Interviewer: The target is the transcriptional regulatory protein TdiR from Burkholderiaceae: MPISPVVSIVDDDSAVRVALGSLIRSLGWQVGMYESAEEFLSSGQAAHTACLISDIRMPGMSGIEMHECLRTQGNAPATIFISAYATPSVRAQAMSNGALVLLQKPYPTAVMTHWLSVALGNP

The starting nanobody, numbered sequentially along its chain, is: EVQLVESGGGLVQPGRSLTLSCAASGFTVSSRTMGWYRQAPGKQRELVAAISRSLTIYADSVKGRFTISRDNAKNSIYLQMNSLRPEDTALYYCAASDFDTGGPGYWGQGTQVTVSS

Modelled complex:
Amino acid sequence: MPISPVVSIVDDDSAVRVALGSLIRSLGWQVGMYESAEEFLSSGQAAHTACLISDIRMPGMSGIEMHECLRTQGNAPATIFISAYATPSVRAQAMSNGALVLLQKPYPTAVMTHWLSVALGNP
Amino acid sequence: EVQLVESGGGLVQPGRSLTLSCAASGFTVSSRTMGWYRQAPGKQRELVAAISRSLTIYADSVKGRFTISRDNAKNSIYLQMNSLRPEDTALYYCAASDFDTGGPGYWGQGTQVTVSS
Repeated sequence: MPISPVVSIVDDDSAVRVALGSLIRSLGWQVGMYESAEEFLSSGQAAHTACLISDIRMPGMSGIEMHECLRTQGNAPATIFISAYATPSVRAQAMSNGALVLLQKPYPTAVMTHWLSVALGNP
Repeated sequence: EVQLVESGGGLVQPGRSLTLSCAASGFTVSSRTMGWYRQAPGKQRELVAAISRSLTIYADSVKGRFTISRDNAKNSIYLQMNSLRPEDTALYYCAASDFDTGGPGYWGQGTQVTVSS
């Protein structure tokens, strides 16, 4: 039975979720999709997530707040943040919270693919 | 200007240990995800280990044998390599992410590790 890493996508924009899901499946990995931080946290899927891709600004809980919650529980997977508004302040906040990277939308596919490979340990 | 300088490579016997160092200048090592990569002759460069502020990641081939660490006071990262095997023979590179693109924009020149009898 093949075991594929699961990449969880948390973004309130359905177009972003669909595009990322297509990319990740094309690379041979499984995808979980969530439209809010609250949905992801309540799902219990953080423990089964090899890589988390999250938007920062979402209605309700932000991606950074979600990541902090996961980190204090010892459940934070390797995390790639994405944002339309990657100001220096937002980048510093994301990196100090322990993210692997913050990518500004739109990002090149090759850059996202690189960070997925880092997060998954070159699967 | 961002610079990464690797050191600590050498010729060692199988089963021995080696520590690689990467001294960074032009940025603080805690502000970026840092990584060790390696390239054996005729092969593609591959991730060995990566470190963010709170997370370490290892390639499956080195888990349990190699440890990445960071020393903020010396602005350096390290790779402790234990139980070395001939398959670990490669040119080892230190890398840092690029703030502007998010890509792996900065690389050192590499330090050679050779594991043989």

Designer: All structures and binding effects here are computed predictions, not experimental measurements.

Interviewer: The first trial is G to E at position 102, in the binder's CDR3. What happens?

Designer: The backbone of G102 hydrogen-bonds to target W115. Glutamate is predicted to impair binding severely, and no reliable pose emerges. The loop may need glycine's compactness or flexibility to make that bond.

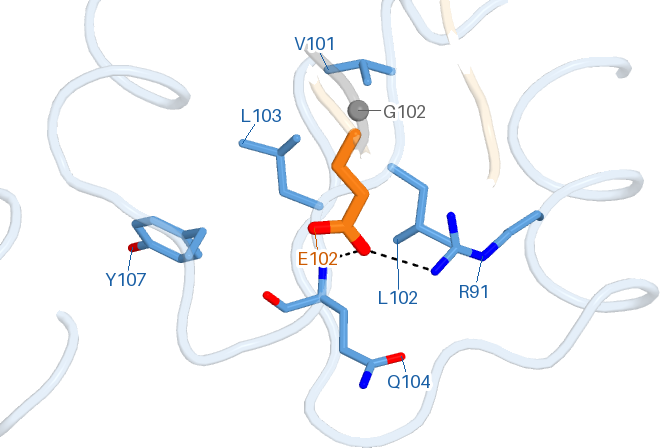
G to E at position 102, with the old residue gray, the new orange, and target residues including R91, L103 and Y107 blue. In every panel, a dashed line is a polar contact in that particular model; some don't hold up in repeat predictions, and the text doesn't count them.

Interviewer: What about S to D at position 54, in CDR2?

Designer: S54 only grazes target R71, N97 and G98. The variant is predicted to bind better and becomes the template. Aspartate brushes just R71, whose opposite charge may attract it. Nearby, binder S52 and R53 gain hydrogen bonds to the backbones of target A99 and S96, respectively. The loop may sit better, although R53 also approaches the like-charged R71.

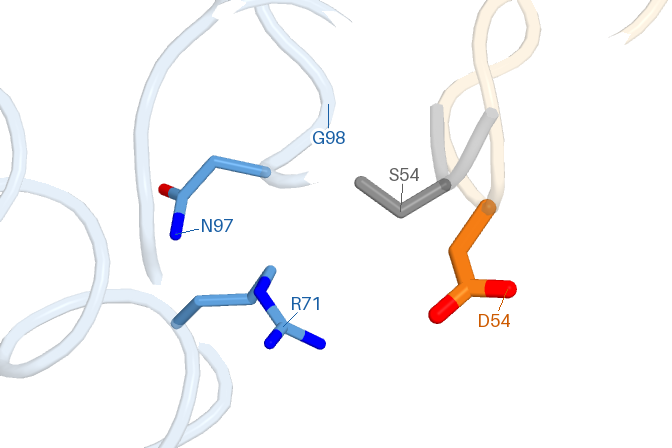
S to D at position 54, with target R71, N97 and G98.

Interviewer: And G to W at position 103, in CDR3?

Designer: G103 makes faint contact with target V111 and W115. This substitution is predicted to improve binding and is carried forward. Tryptophan rests against the target's helical A110, V111 and H114, while binder P104 gains contact with W115. The added packing could help, as could replacing a flexible glycine.

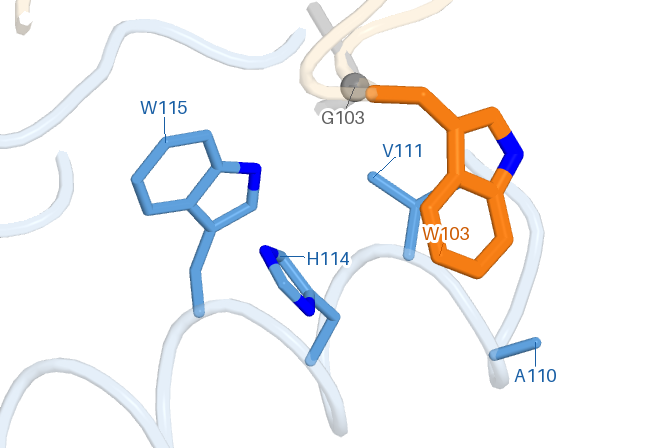
G to W at position 103, with target A110, V111, H114 and W115.

Interviewer: How does L to W at position 55 fare?

Designer: In the template, this CDR2 leucine nestles against target A78 and L100. Predicted binding is far weaker with tryptophan, so leucine stays. There is no dependable pose, but the large ring probably overfills this hydrophobic patch.

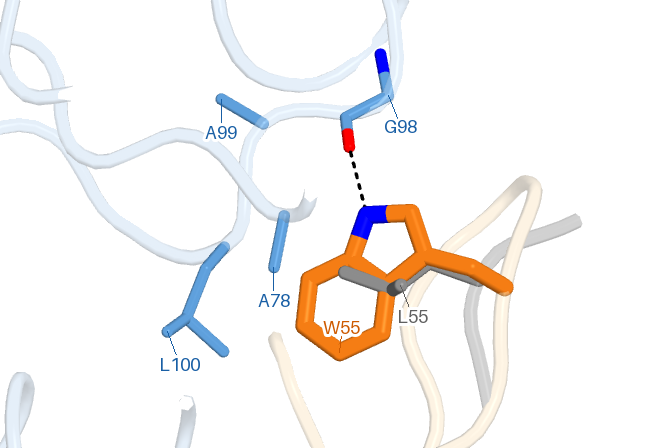
L to W at position 55, with target A78, G98, A99 and L100.

Interviewer: What does Y to L at position 58 do?

Designer: Y58, in CDR2, just reaches target G121. Predicted binding is essentially unchanged, and the template keeps tyrosine. Leucine makes the same marginal contact, suggesting that the aromatic ring contributes little to the interface.

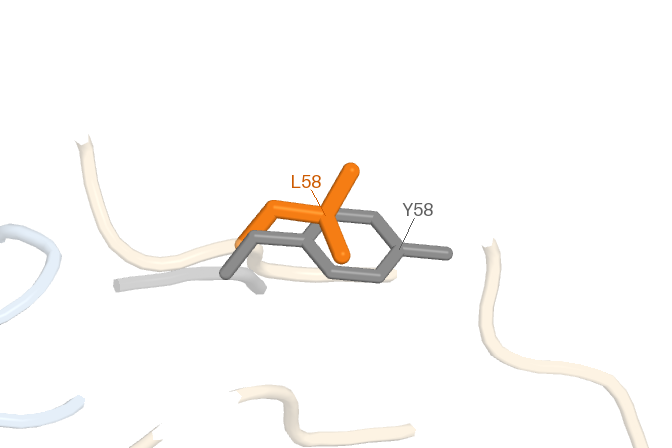
Y to L at position 58, with no target residue close enough to draw.

Interviewer: And S to F at position 52?

Designer: This CDR2 serine hydrogen-bonds to the backbone of target A99. The variant is expected to be a much weaker binder and cannot be placed with confidence. Phenylalanine lacks the hydroxyl and probably crowds the target's loop.

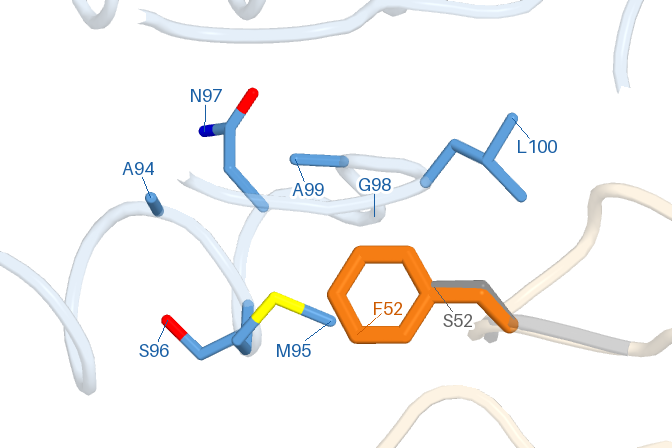
S to F at position 52, laid onto the template's pose, with target M95, G98, A99 and L100.

Interviewer: Next door, what comes of R to D at position 53?

Designer: R53 lies against target G98 and R71, despite sharing the latter's charge, and hydrogen-bonds to the backbone of target S96. Aspartate is predicted to impair binding greatly, leaving no trustworthy pose. An opposite charge looks attractive beside R71, but the short side chain may be unable to replace arginine's packing.

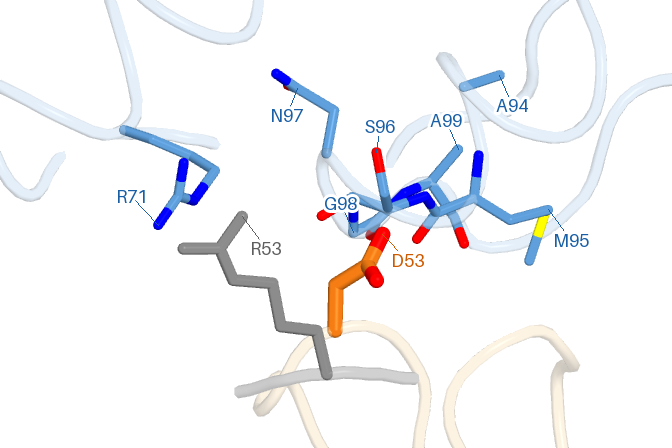
R to D at position 53, laid onto the template's pose, with target R71, S96 and G98.

Interviewer: What about R to K at position 53?

Designer: The same contacts with target R71, G98 and S96 are at stake. The two designs are about level by the score, so arginine remains. Lysine keeps the packing on R71 and G98, and the like charge, but loses the S96 bond. A long, positive side chain seems to matter more than that bond.

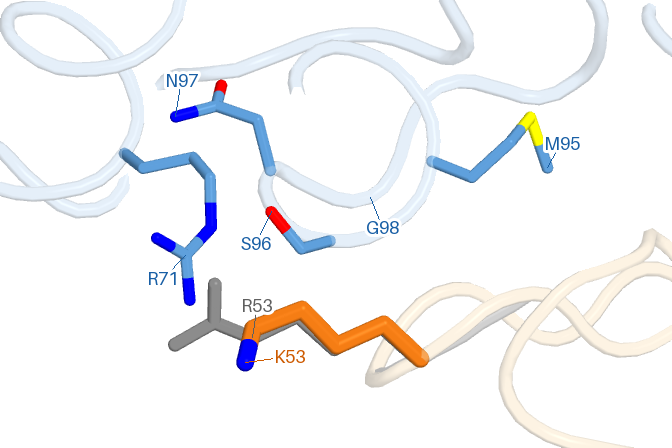
R to K at position 53, with target R71, S96 and G98.

Interviewer: In CDR1, how does T to M at position 33 compare?

Designer: T33 hydrogen-bonds to the backbone of target L100 and sits against L100 and W115. With methionine, the nanobody is predicted to bind far worse, and its placement is uncertain. Threonine offers both a hydroxyl and a methyl group in little space, which the longer methionine probably cannot mimic.

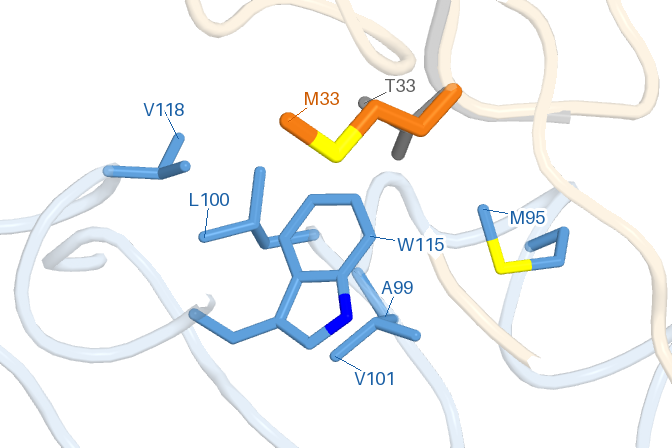
T to M at position 33, laid onto the template's pose, with target L100, W115 and V118.

Interviewer: And R to Y at position 32?

Designer: R32, also in CDR1, only skims target M95. The variant is inferior by the score and is set aside. Tyrosine touches M95 just as lightly, so the contacts do not explain the loss.

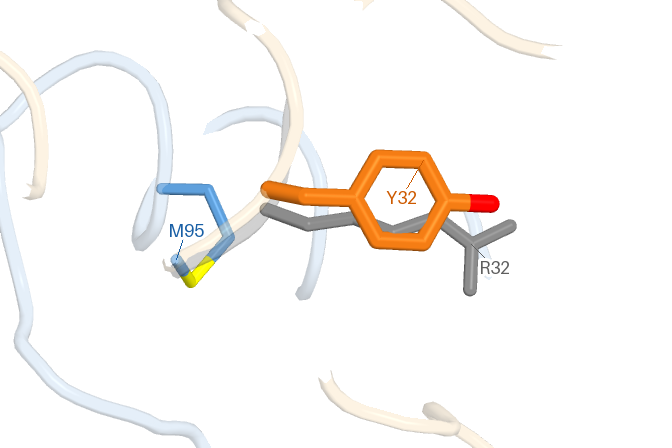
R to Y at position 32, with target M95.

Interviewer: What follows from W to N at position 103?

Designer: W103 covers target A110, V111 and H114. Predicted binding stays about the same, and the template retains tryptophan. Asparagine merely grazes V111, and binder P104 loses its packing on target W115. However, binder I57 gains contact with target A119, and binder D100 gains a backbone hydrogen bond to target R91. These may compensate, or the earlier benefit may have come mostly from replacing glycine.

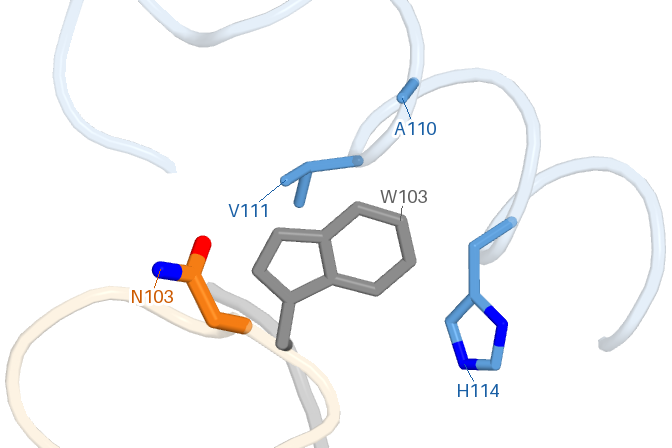
W to N at position 103, with target A110, V111 and H114.

Interviewer: How about S to L at position 52?

Designer: S52 supplies the bond to target A99's backbone. Leucine is predicted to impair binding sharply, with no credible pose. Though smaller than phenylalanine, it is still bulkier than serine, and its side chain cannot hydrogen-bond; either could matter.

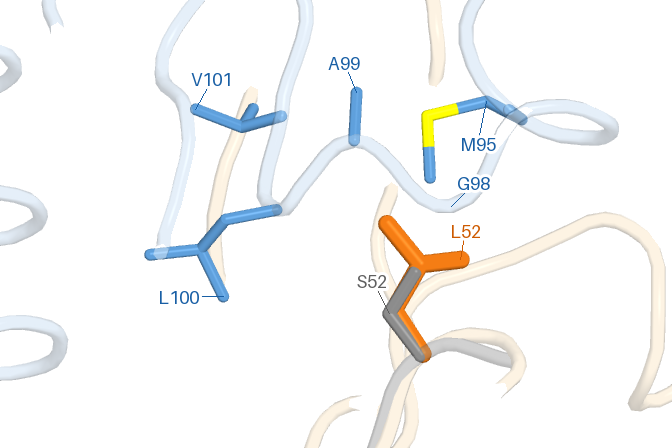
S to L at position 52, laid onto the template's pose, with target G98, A99 and L100.

Interviewer: In CDR3, what does F to G at position 99 do?

Designer: Binder F99 leans on target R91. Predicted binding is much weaker, and no convincing complex forms. An aromatic ring can pair favorably with arginine's flat, charged end. Glycine offers no such surface and may also loosen the loop.

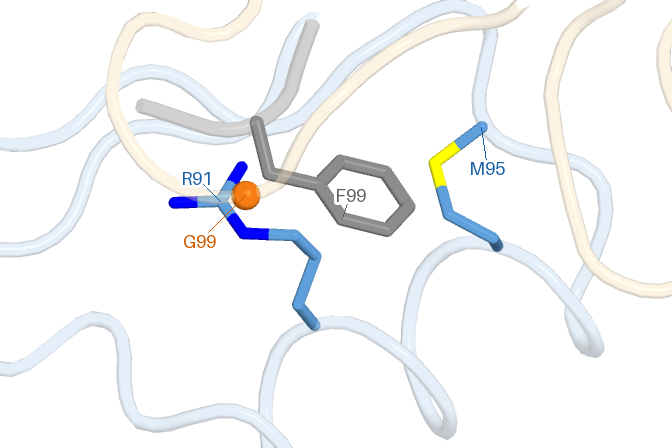
F to G at position 99, with target R91 and M95.

Interviewer: And S to R at position 52?

Designer: Serine's partner is again the backbone of target A99. The variant is far inferior by the score. Arginine hydrogen-bonds to the backbones of target M95 and A99 and presses against M95, G98 and L100. Yet binder T33 loses its packing on target L100, as does binder P104 on target W115. Accommodating the bulk apparently disturbs the wider interface.

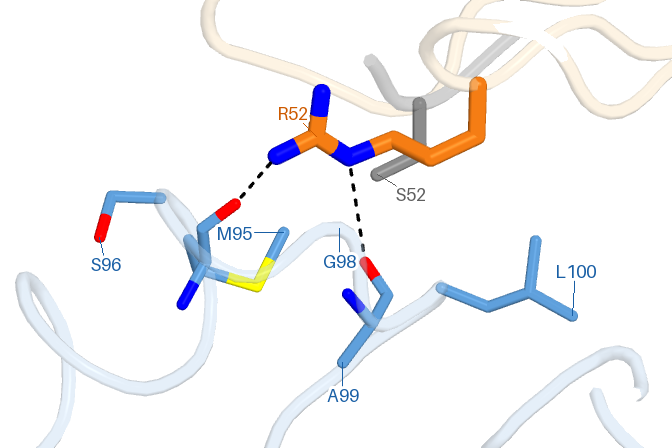
S to R at position 52, with target M95, G98, A99 and L100.

Interviewer: What happens with S to I at position 52?

Designer: This replaces the same serine bonded to target A99. The result is expected to be a far weaker binder, without a reliable pose. Isoleucine branches close to the backbone and probably meets the same shortage of room as the other replacements.

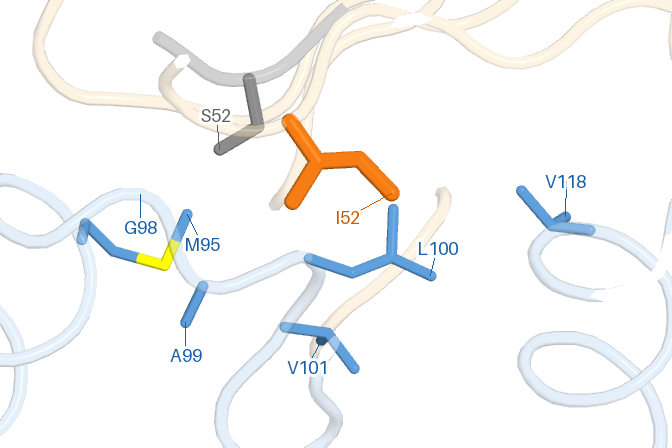
S to I at position 52, laid onto the template's pose, with target G98, A99 and L100.

Interviewer: And R to P at position 53?

Designer: R53 contacts target R71 and G98 and bonds to S96's backbone. The proline variant is predicted to bind much worse, and its pose is unresolved. Proline lacks the reach and charge of arginine or lysine, and its ring may distort CDR2.

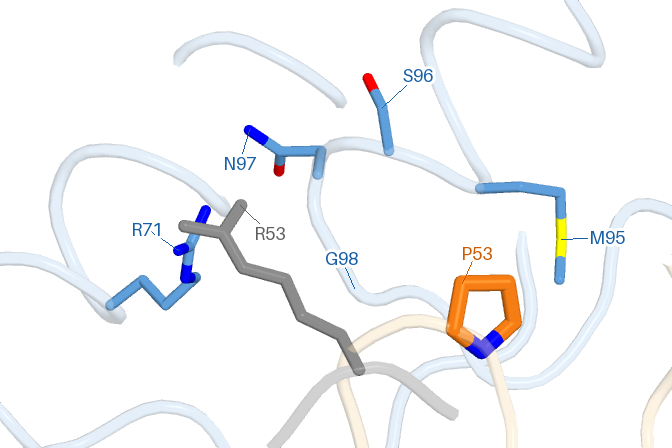
R to P at position 53, with target R71, S96 and G98.

Interviewer: Which design ranks best overall?

Designer: The one combining S to D at position 54 with G to W at position 103. It is predicted to bind far better than the start, with a confidently modelled interface: EVQLVESGGGLVQPGRSLTLSCAASGFTVSSRTMGWYRQAPGKQRELVAAISRDLTIYADSVKGRFTISRDNAKNSIYLQMNSLRPEDTALYYCAASDFDTGWPGYWGQGTQVTVSS

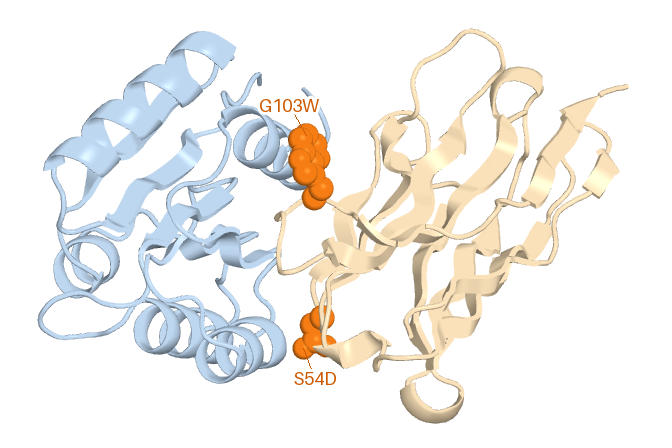
The final complex, with the target pale blue, the binder pale orange, and the changed side chains D54 and W103 as orange spheres.

Interviewer: So what does this target want from a binder?

Designer: The predictions favor small hydroxyl-bearing residues at binder positions 33 and 52, bonding to the target's backbone at L100 and A99. They also favor a long, positive side chain at 53, aspartate at 54 near target R71, leucine at 55 against target A78 and L100, phenylalanine at 99 against target R91, and glycine at 102 beside target W115. Binder position 103 takes tryptophan or asparagine about equally, and 58 tolerates leucine.

In the binder, they argue against added bulk at 33, 52 and 55, glutamate at 102, aspartate or proline at 53, tyrosine at 32, and removing the ring at 99.